Client: My target is a Pantoea cell envelope integrity protein containing a TolA C-terminal domain, possibly just one domain of it: MKKTLTFICLILLAGCQTHTKQTPGKALSFPTALEIKNQCESETPQQVGSRELHVWMCQSVTAIESRFFDADKYQGKTCDIVITQPLGMQPTNVNAEGGDPALCTVALEATEQAINSGTFPMRPATLKDKFILHFAPEGG

The starting design is a 64-residue minibinder: RRRERFRRRAREARRRARSDEVVIVLEPRSDGSPSPALYDDDDDLIAYLFDRDDGDLWTLAEFL

Structure prediction before any mutation:
């Protein structure tokens, strides 16, 4: 009986971080690297064997998606963004390698903004230094 | 449901990728819901696709 209201409140509580200013839509201001890190660490189970990789994935996805707008315009489209990120560094190469041209433009821009704002995380040693982001807005 | 759709798309992306590539699937949504890597309807983390060689992370919810 109370689950519907509690569920909504839990979503709002998860988004009620004072630094992130959570709303139902996209944030009006971008989250900081620290806010993203704290959120992702709280959401990741403690005893996973690859916890650093899980947190990194949460951080990278959160940083990029906070800068990605109008996802419904790209429903049914995909884009592959290839990233090279040496250990201890920000990415040194970011390229679109296939997909819808319009989606790839905004996906690349969101990725580059995450990097340039300093919110894209340093990668763990367990992640290869070259990897692919496969964008499929609204579930492709 | 959402996890199954995510896993199907991750498998498709992996088949297109070279065998040693790591692919991370992003499903941005216009309603501002968290990325699929955070939660689905069953409160499971939607996993990132990872290389399936030893110790892979095919679906994080399945390995927790």
């Amino acid at each position: 009986m109370k689950k519907t209201l509690t569920f909504i409140c839990l979503i709002l509580l998860a988004g009620c971080q004072t630094h992130t200013k959570q709303t139902p839509g996209k944030a009006l201001s971008f989250p900081t690297a620290l806010e993203i890190k704290n959120q992702c660490e709280s959401e990741t189970p403690q005893q996973v064997g690859s916890r650093e990789l899980h947190v990194w994935m949460c951080q990278s996805v959160t940083a990029i998606e906070s800068r990605f707008f109008d996802a419904d315009k790209y429903q049914g489209k995909t884009c592959d963004i290839v990233i090279t990120q040496p250990l201890g560094m920000q990415p040194t190469n970011v390229n679109a390698e296939g997909g819808d041209p319009a989606l790839c433009t905004v996906a690349l821009e969101a990725t580059e903004q995450a990097i340039n704002s300093g919110t894209f995380p340093m990668r763990p040693a367990t992640l290869k230094d070259k990897f692919i982001l496969h964008f499929a807005p609204e579930g492709g | 449901r959402r996890r199954e759709r995510f896993r199907r798309r991750a498998r498709e992306a992996r088949r297109r990728a070279r065998s040693d590539e790591v692919v991370i699937v992003l499903e941005p949504r216009s309603d501002g819901s968290p990325s699929p890597a955070l939660y689905d309807d069953d409160d499971d983390l939607i996993a990132y696709l990872f290389d399936r060689d030893d110790g892979d992370l095919w679906t994080l919810a399945e390995f927790l």

Where do they meet?

Consultant: The binder's first strand pairs with the target's strand at Ile132 to His134. Beside it lies a target helix bearing Trp56, Met57 and Val61, and beyond it a loop running through Pro137 and Glu138. All structures and binding effects here are computed predictions, not measurements. Substituted residues are always the binder's, and the partners they touch are the target's.

Client: The first step is Glu27→Val, at a loop residue resting on target Gly139. Is it likely to harm binding?

Consultant: No, it is predicted to be neutral, so the starting design remains the running best. Val27 touches Glu138 instead. The binder shifts, and its Arg5 and Arg9 gain salt bridges to Glu138 while its Ser30 loses hydrogen bonds there, perhaps an even trade.

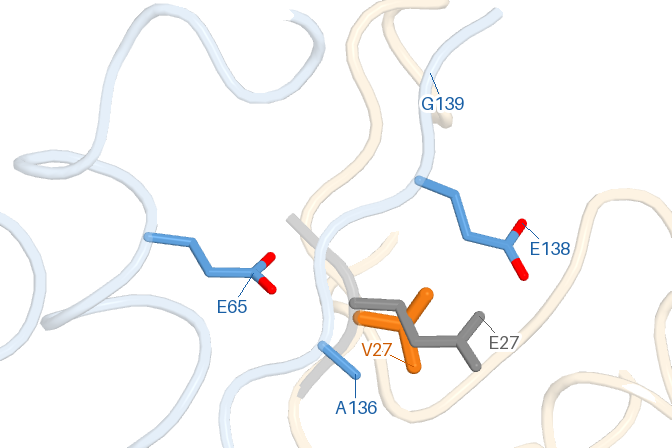
Glu27→Val near target Glu138 and Gly139, with the old side chain gray, the new one orange and target residues blue. Dashes in these pictures mark polar contacts in a single prediction; the description keeps to bonds found in a majority of the models.

Client: Next come Pro28→Asn and Leu60→Phe, both in loops. Pro28 lies against Glu65, Phe68 and Pro137 and has a backbone hydrogen bond to Glu138, while Leu60 grazes His54. Do they weaken binding?

Consultant: Yes, in the prediction they do, and no reliable bound arrangement emerges. Pro28 has more contacts to lose, but the two changes cannot be separated.

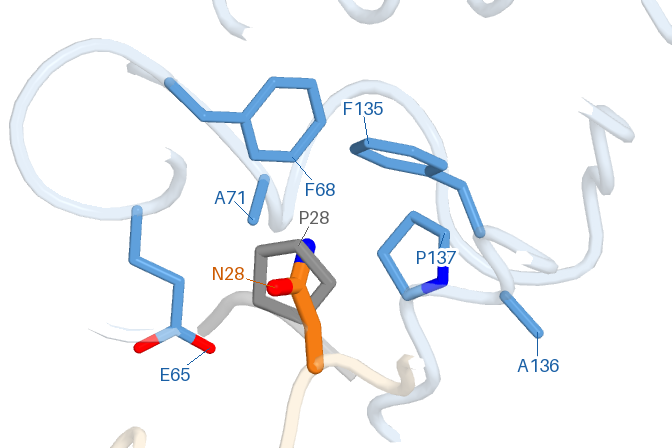
Pro28→Asn beside target Glu65, Phe68 and Pro137.

Client: Would Glu27→Arg, reversing the charge next to Gly139, strengthen the grip?

Consultant: No, the predicted grip weakens, and the binder has no dependable placement. Since valine is tolerated, losing the acid is probably not the problem. Arginine's length or positive charge may be.

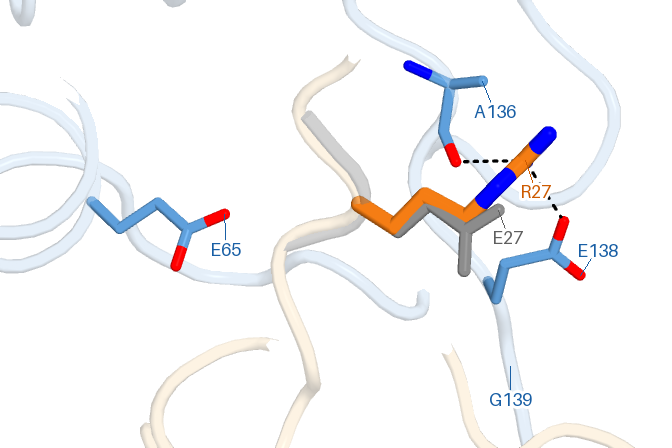
Glu27→Arg near target Glu138 and Gly139.

Client: Take Ala17→Leu with Ile24→Leu. Ala17, in the first helix, only brushes Ile132. Ile24, in the pairing strand, contacts Trp56, Phe131 and Leu133. Keep or drop?

Consultant: Keep both; predicted binding improves, making this the running best. The pose shifts, and Leu17 reaches Asp80, Glu97 and Ile132. Leu24 trades Phe131 for Met57 and Val61 while retaining its backbone bonds to Ile132 and His134. Either leucine could help by covering more target surface.

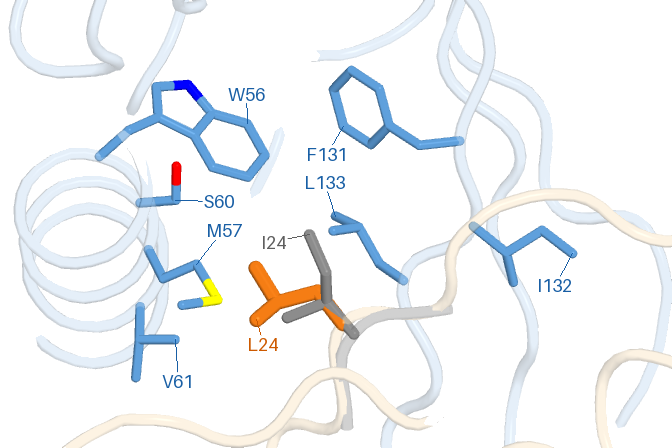
Ile24→Leu among target Trp56, Met57, Val61, Phe131 and Leu133.

Client: Is Glu21→Asp likely to be harmful? That loop glutamate lies against Lys130 and Ile132.

Consultant: No, it is likely beneficial and joins the running best. Asp21 keeps both contacts and adds a salt bridge to Lys130. The shorter side chain presumably holds the same charge in a better place.

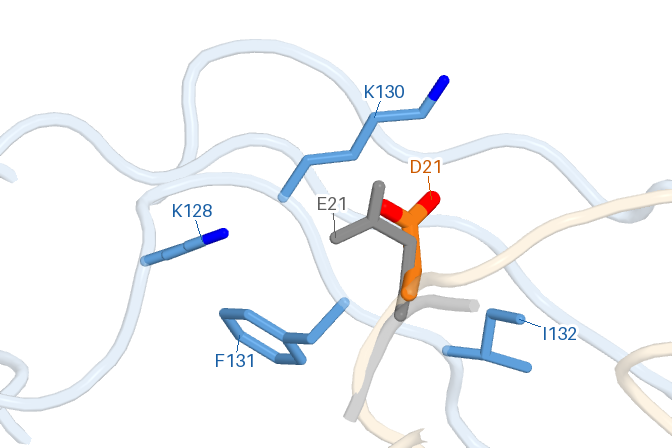
Glu21→Asp near target Lys128, Lys130 and Ile132.

Client: Tyr48, in the third strand, sits against Met57 and Cys58. Does Tyr48→Pro weaken binding?

Consultant: No, computed binding looks unaffected, and the running best stands. Pro48 touches only Met57, which suggests the aromatic ring contributes little.

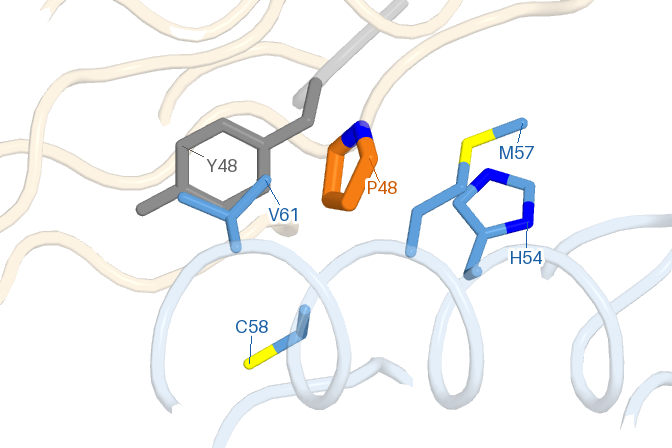
Tyr48→Pro beside target Met57 and Cys58.

Client: Would Leu24→Val, Pro28→His and Asp43→Met together tighten the hold? Leu24 contacts Trp56, Met57 and Leu133, Pro28 has its original partners, and Asp43, in a loop, has no consistent partner.

Consultant: No, the modelled hold loosens. The shorter Val24 loses Met57, and Met43 finds no steady contact. His28 hydrogen-bonds to Glu65 and adds Ala71, but the backbone bond to Glu138 disappears. Either loss might matter.

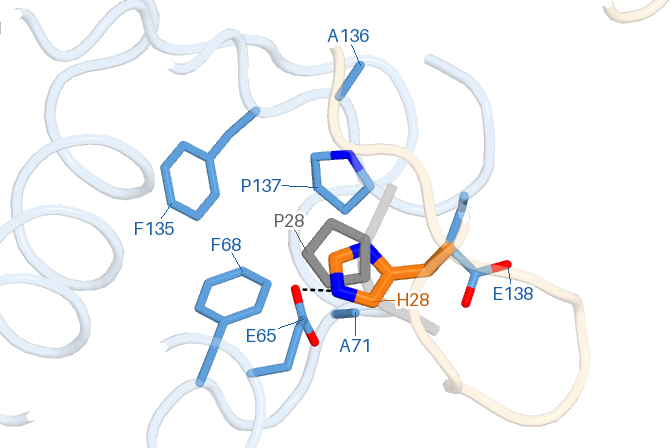
Pro28→His near target Glu65, Phe68, Ala71 and Glu138.

Client: What about Pro28→Ser alone, at that same spot against Glu65, Phe68 and Pro137? Would you keep it?

Consultant: Drop it; predicted binding suffers. Ser28 keeps Phe68 and the backbone bond to Glu138, and hydrogen-bonds to Glu65, but no longer nestles against Glu65 or Pro137. I infer that proline's compact, rigid ring is worth more here than an added polar bond.

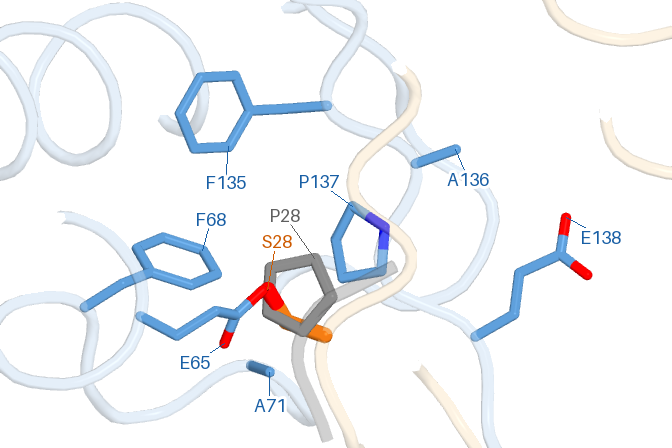
Pro28→Ser near target Glu65, Phe68 and Pro137.

Client: Now Arg9→Ile, Asp21→Pro and Leu24→Ile. Arg9, in the first helix, lies on His134 and Ala136 and hydrogen-bonds to the backbone of Gly139 and Gly140. Asp21 pairs with Lys130, and Leu24 reaches Met57. Likely harmful?

Consultant: Yes, likely very harmful. Ile9 retains only His134, Pro21 loses the salt bridge, and Ile24 swaps Met57 for Phe131. The binder also shifts, its Arg16 leaving Thr78 and Asp80. The damage may be cumulative.

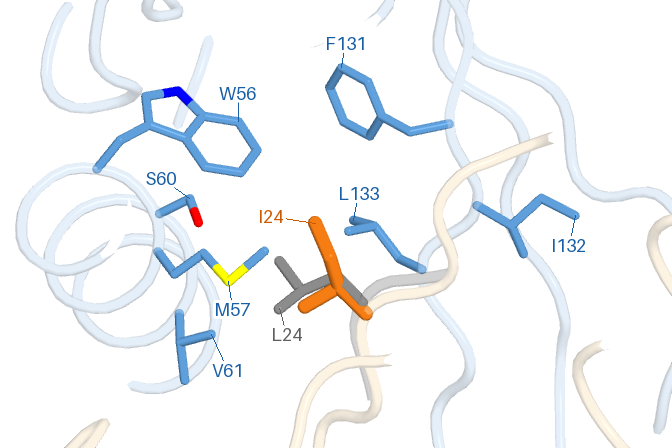
Leu24→Ile among target Trp56, Met57, Phe131 and Leu133.

Client: Do Leu24→Tyr, Tyr39→Glu and Asp43→Phe weaken binding? Leu24 sits among Trp56, Met57 and Leu133, while Tyr39, in the second strand, and Asp43 make no lasting contact.

Consultant: Yes, the prediction is much weaker, with no trustworthy complex. Tyrosine may be too bulky and polar for that hydrophobic space, though the other substitutions could disturb the binder's fold.

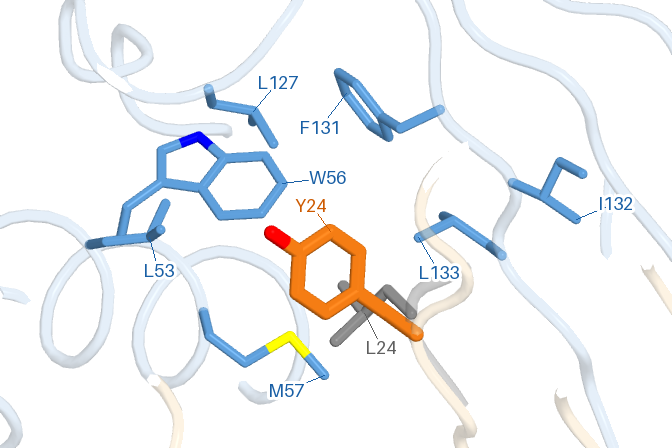
Leu24→Tyr among target Trp56, Met57, Phe131 and Leu133.

Client: Would Leu26→Pro, Pro28→Asp and Leu64→Phe strengthen the grip? Leu26 contacts Val61, Ile64, Leu133 and Phe135, with backbone bonds to His134 and Ala136. Pro28 rests by Glu65 and Phe68, and the terminal Leu64 has no regular partner.

Consultant: No, the expected grip is far weaker, and the binder's position is uncertain. Proline lacks the backbone hydrogen that strand pairing needs, and Asp28 would put an acid near Glu65. Both are plausible causes, but neither is isolated.

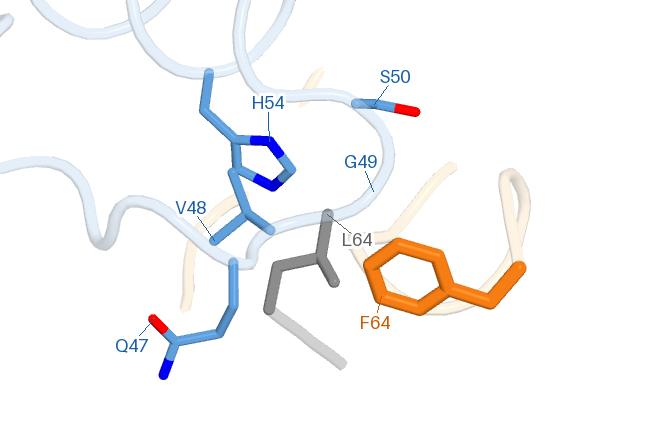
Leu64→Phe near target Ser50 and His54, with the variant overlaid on the earlier design's pose.

Client: Keep or drop Ala13→Asn, Val22→Glu and Glu27→Phe? Ala13, in the first helix, touches His134. Val22, just before the pairing strand, touches Leu127 and has a backbone bond to Ile132. Glu27 rests on Gly139.

Consultant: Drop them; predicted binding suffers badly, leaving no convincing arrangement to inspect. A charge against the hydrophobic Leu127 could be costly, as could crowding at His134.

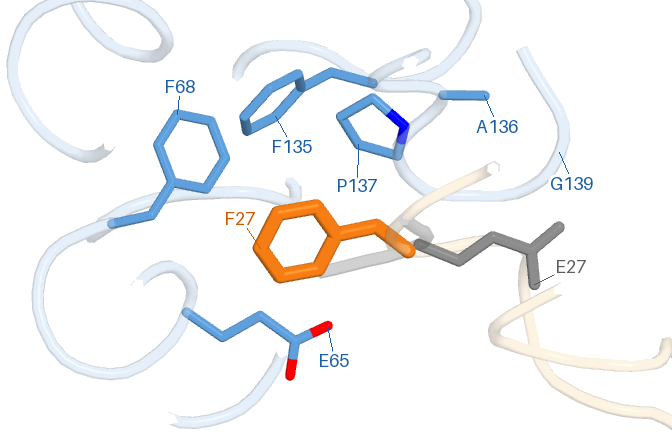
Glu27→Phe near target Ala136, Pro137 and Gly139.

Client: Are Arg9→Leu, Ala13→Asn and Pro28→Met likely to be harmful? Arg9 and Ala13 both lie on His134, and Pro28 on Glu65, Phe68 and Pro137.

Consultant: Yes, likely severely so, and again the placement is unreliable. Asn13 and the loss of Pro28 each recur from other weakened variants, though I cannot apportion the blame.

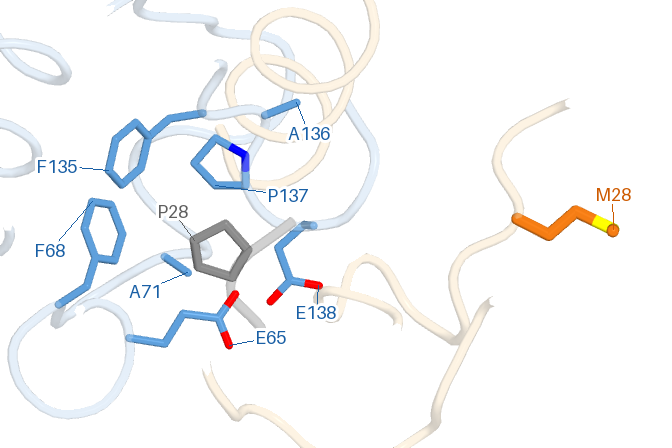
Pro28→Met near target Glu65, Phe68 and Pro137, with the variant overlaid on the earlier design's pose.

Client: Does Val22→Pro weaken binding? The valine contacts Leu127 and bonds through its backbone to Ile132.

Consultant: No, it strengthens predicted binding and becomes part of the running best. Pro22 keeps the Ile132 bond and lies against Lys128 and Phe131. The binder's Leu24 gains Phe131 and its Tyr39 gains Trp56, although its Arg9 loses the bond to Gly139. The ring may stiffen the entry into the strand in a useful shape.

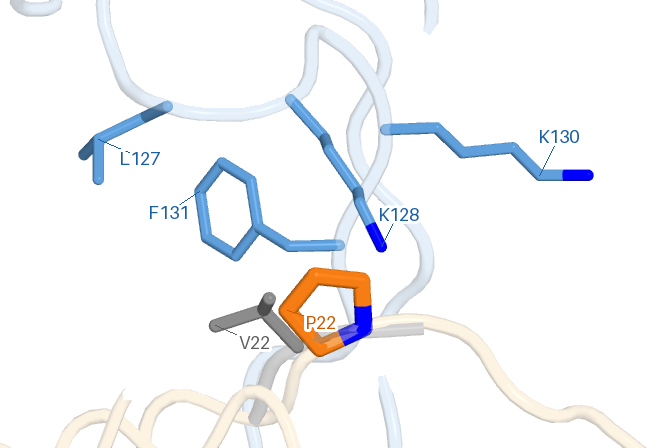
Val22→Pro near target Leu127, Lys128 and Phe131.

Client: Would Arg9→Tyr, Leu26→Ile and Ile46→Leu improve the hold? Arg9 lies on His134 and Ala136. Leu26 now contacts Glu65, Leu133 and Phe135, and Ile46, in the third strand, has no stable contact.

Consultant: No, the computed hold is far weaker. The binder sits differently, with Tyr9 just skimming Glu138 and neither Ile26 nor Leu46 engaging steadily. The contacts don't explain why such modest changes displace it.

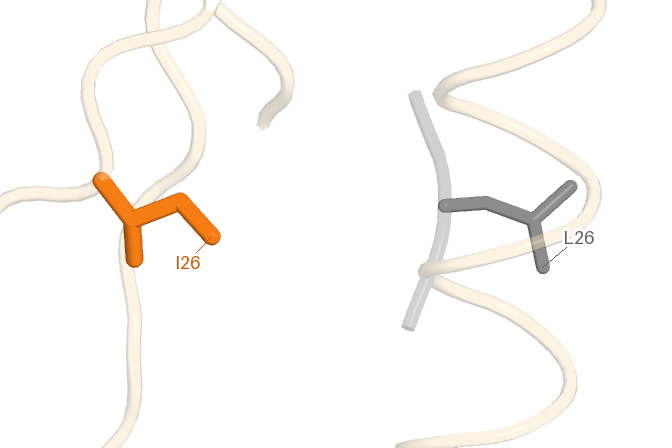
Leu26→Ile with the old binder overlaid on the new pose and no target residue near enough to draw.

Client: Would you keep Leu26→Ile combined with Ser30→Pro and Pro36→Ala? Leu26 has those same partners. Ser30, in a loop, touches Asp72 and hydrogen-bonds to Glu138, and Pro36, in the second strand, has no consistent contact.

Consultant: Keep them; modelled binding improves, giving a new running best. Ile26 preserves leucine's contacts and backbone bonds, so it cannot alone explain the previous displacement. Pro30 keeps Asp72 but gives up the Glu138 bonds, and Ala36 lightly touches Met57 and Val61. The binder's Asp21 switches its salt bridge to Lys128. A stiffer loop or more regular strand might help, but no single substitution earns the credit.

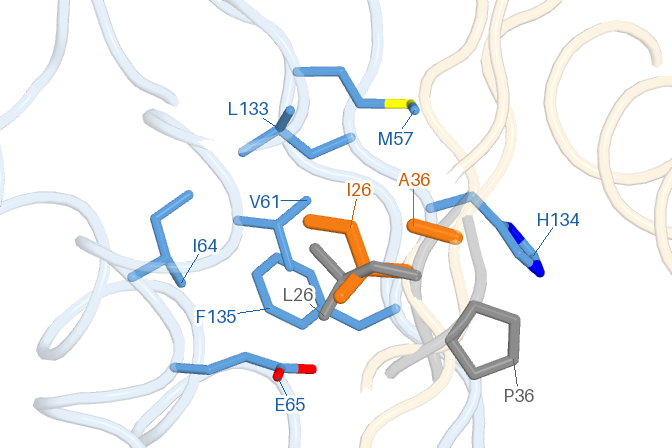
Leu26→Ile and Pro36→Ala near target Met57, Val61, Glu65, Leu133 and Phe135.

Client: Are Arg9→Tyr and Tyr48→Phe likely to hurt? Arg9 still lies on His134 and Ala136, and Tyr48 now has a backbone hydrogen bond to His54.

Consultant: No, they are likely neutral, so neither is carried forward. Tyr9 covers the same two residues, while Phe48 only grazes His54 and Met57. Tyr9 therefore seems tolerable here. The earlier displacement may reflect Leu46 or that particular combination.

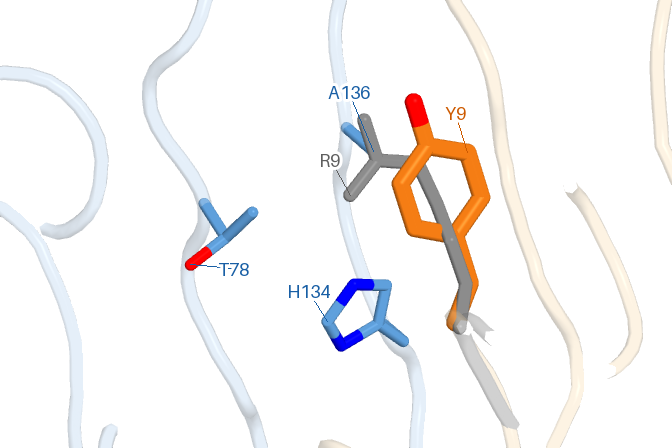
Arg9→Tyr beside target His134 and Ala136.

Client: Which design is best overall?

Consultant: The one carrying Ala17→Leu, Glu21→Asp, Val22→Pro, Ile24→Leu, Leu26→Ile, Ser30→Pro and Pro36→Ala. It is predicted to bind far better than the start, with a confidently modelled interface: RRRERFRRRAREARRRLRSDDPVLVIEPRPDGSPSAALYDDDDDLIAYLFDRDDGDLWTLAEFL

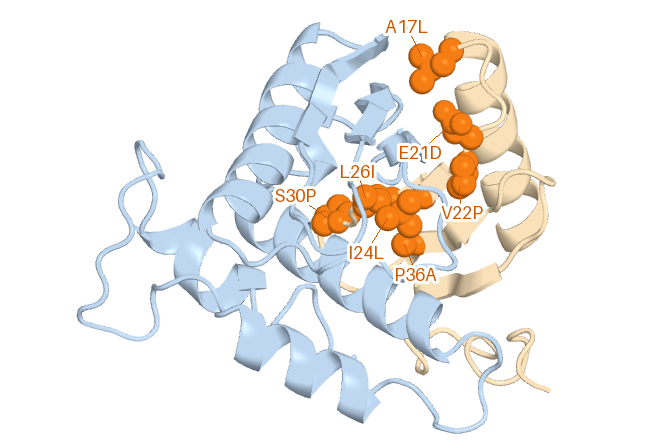
The final complex, with the target pale blue, the binder pale orange and side chains that differ from the start as orange spheres.

Client: So what does this target want from a binder?

Consultant: The predictions favor a binder strand whose residues 22, 24, 26 and 28 make backbone bonds along target Ile132 to Glu138. They favor leucine at 24, against Trp56, Met57 and Leu133, and leucine or isoleucine at 26, against Leu133 and Phe135. Prolines suit both ends, at 22 by Phe131 and at 28 by Phe68 and Pro137. A short acid at 21 meets Lys128 or Lys130. From the binder's helix, the best design places Ala13 on His134, Arg16 by Asp80 and Leu17 on Ile132. Position 48 is forgiving.

The predictions argue against replacing Pro28 or putting arginine at 27. Less certainly, because these appear only in combinations, they disfavor asparagine at 13, glutamate at 22, tyrosine or valine at 24 and proline at 26.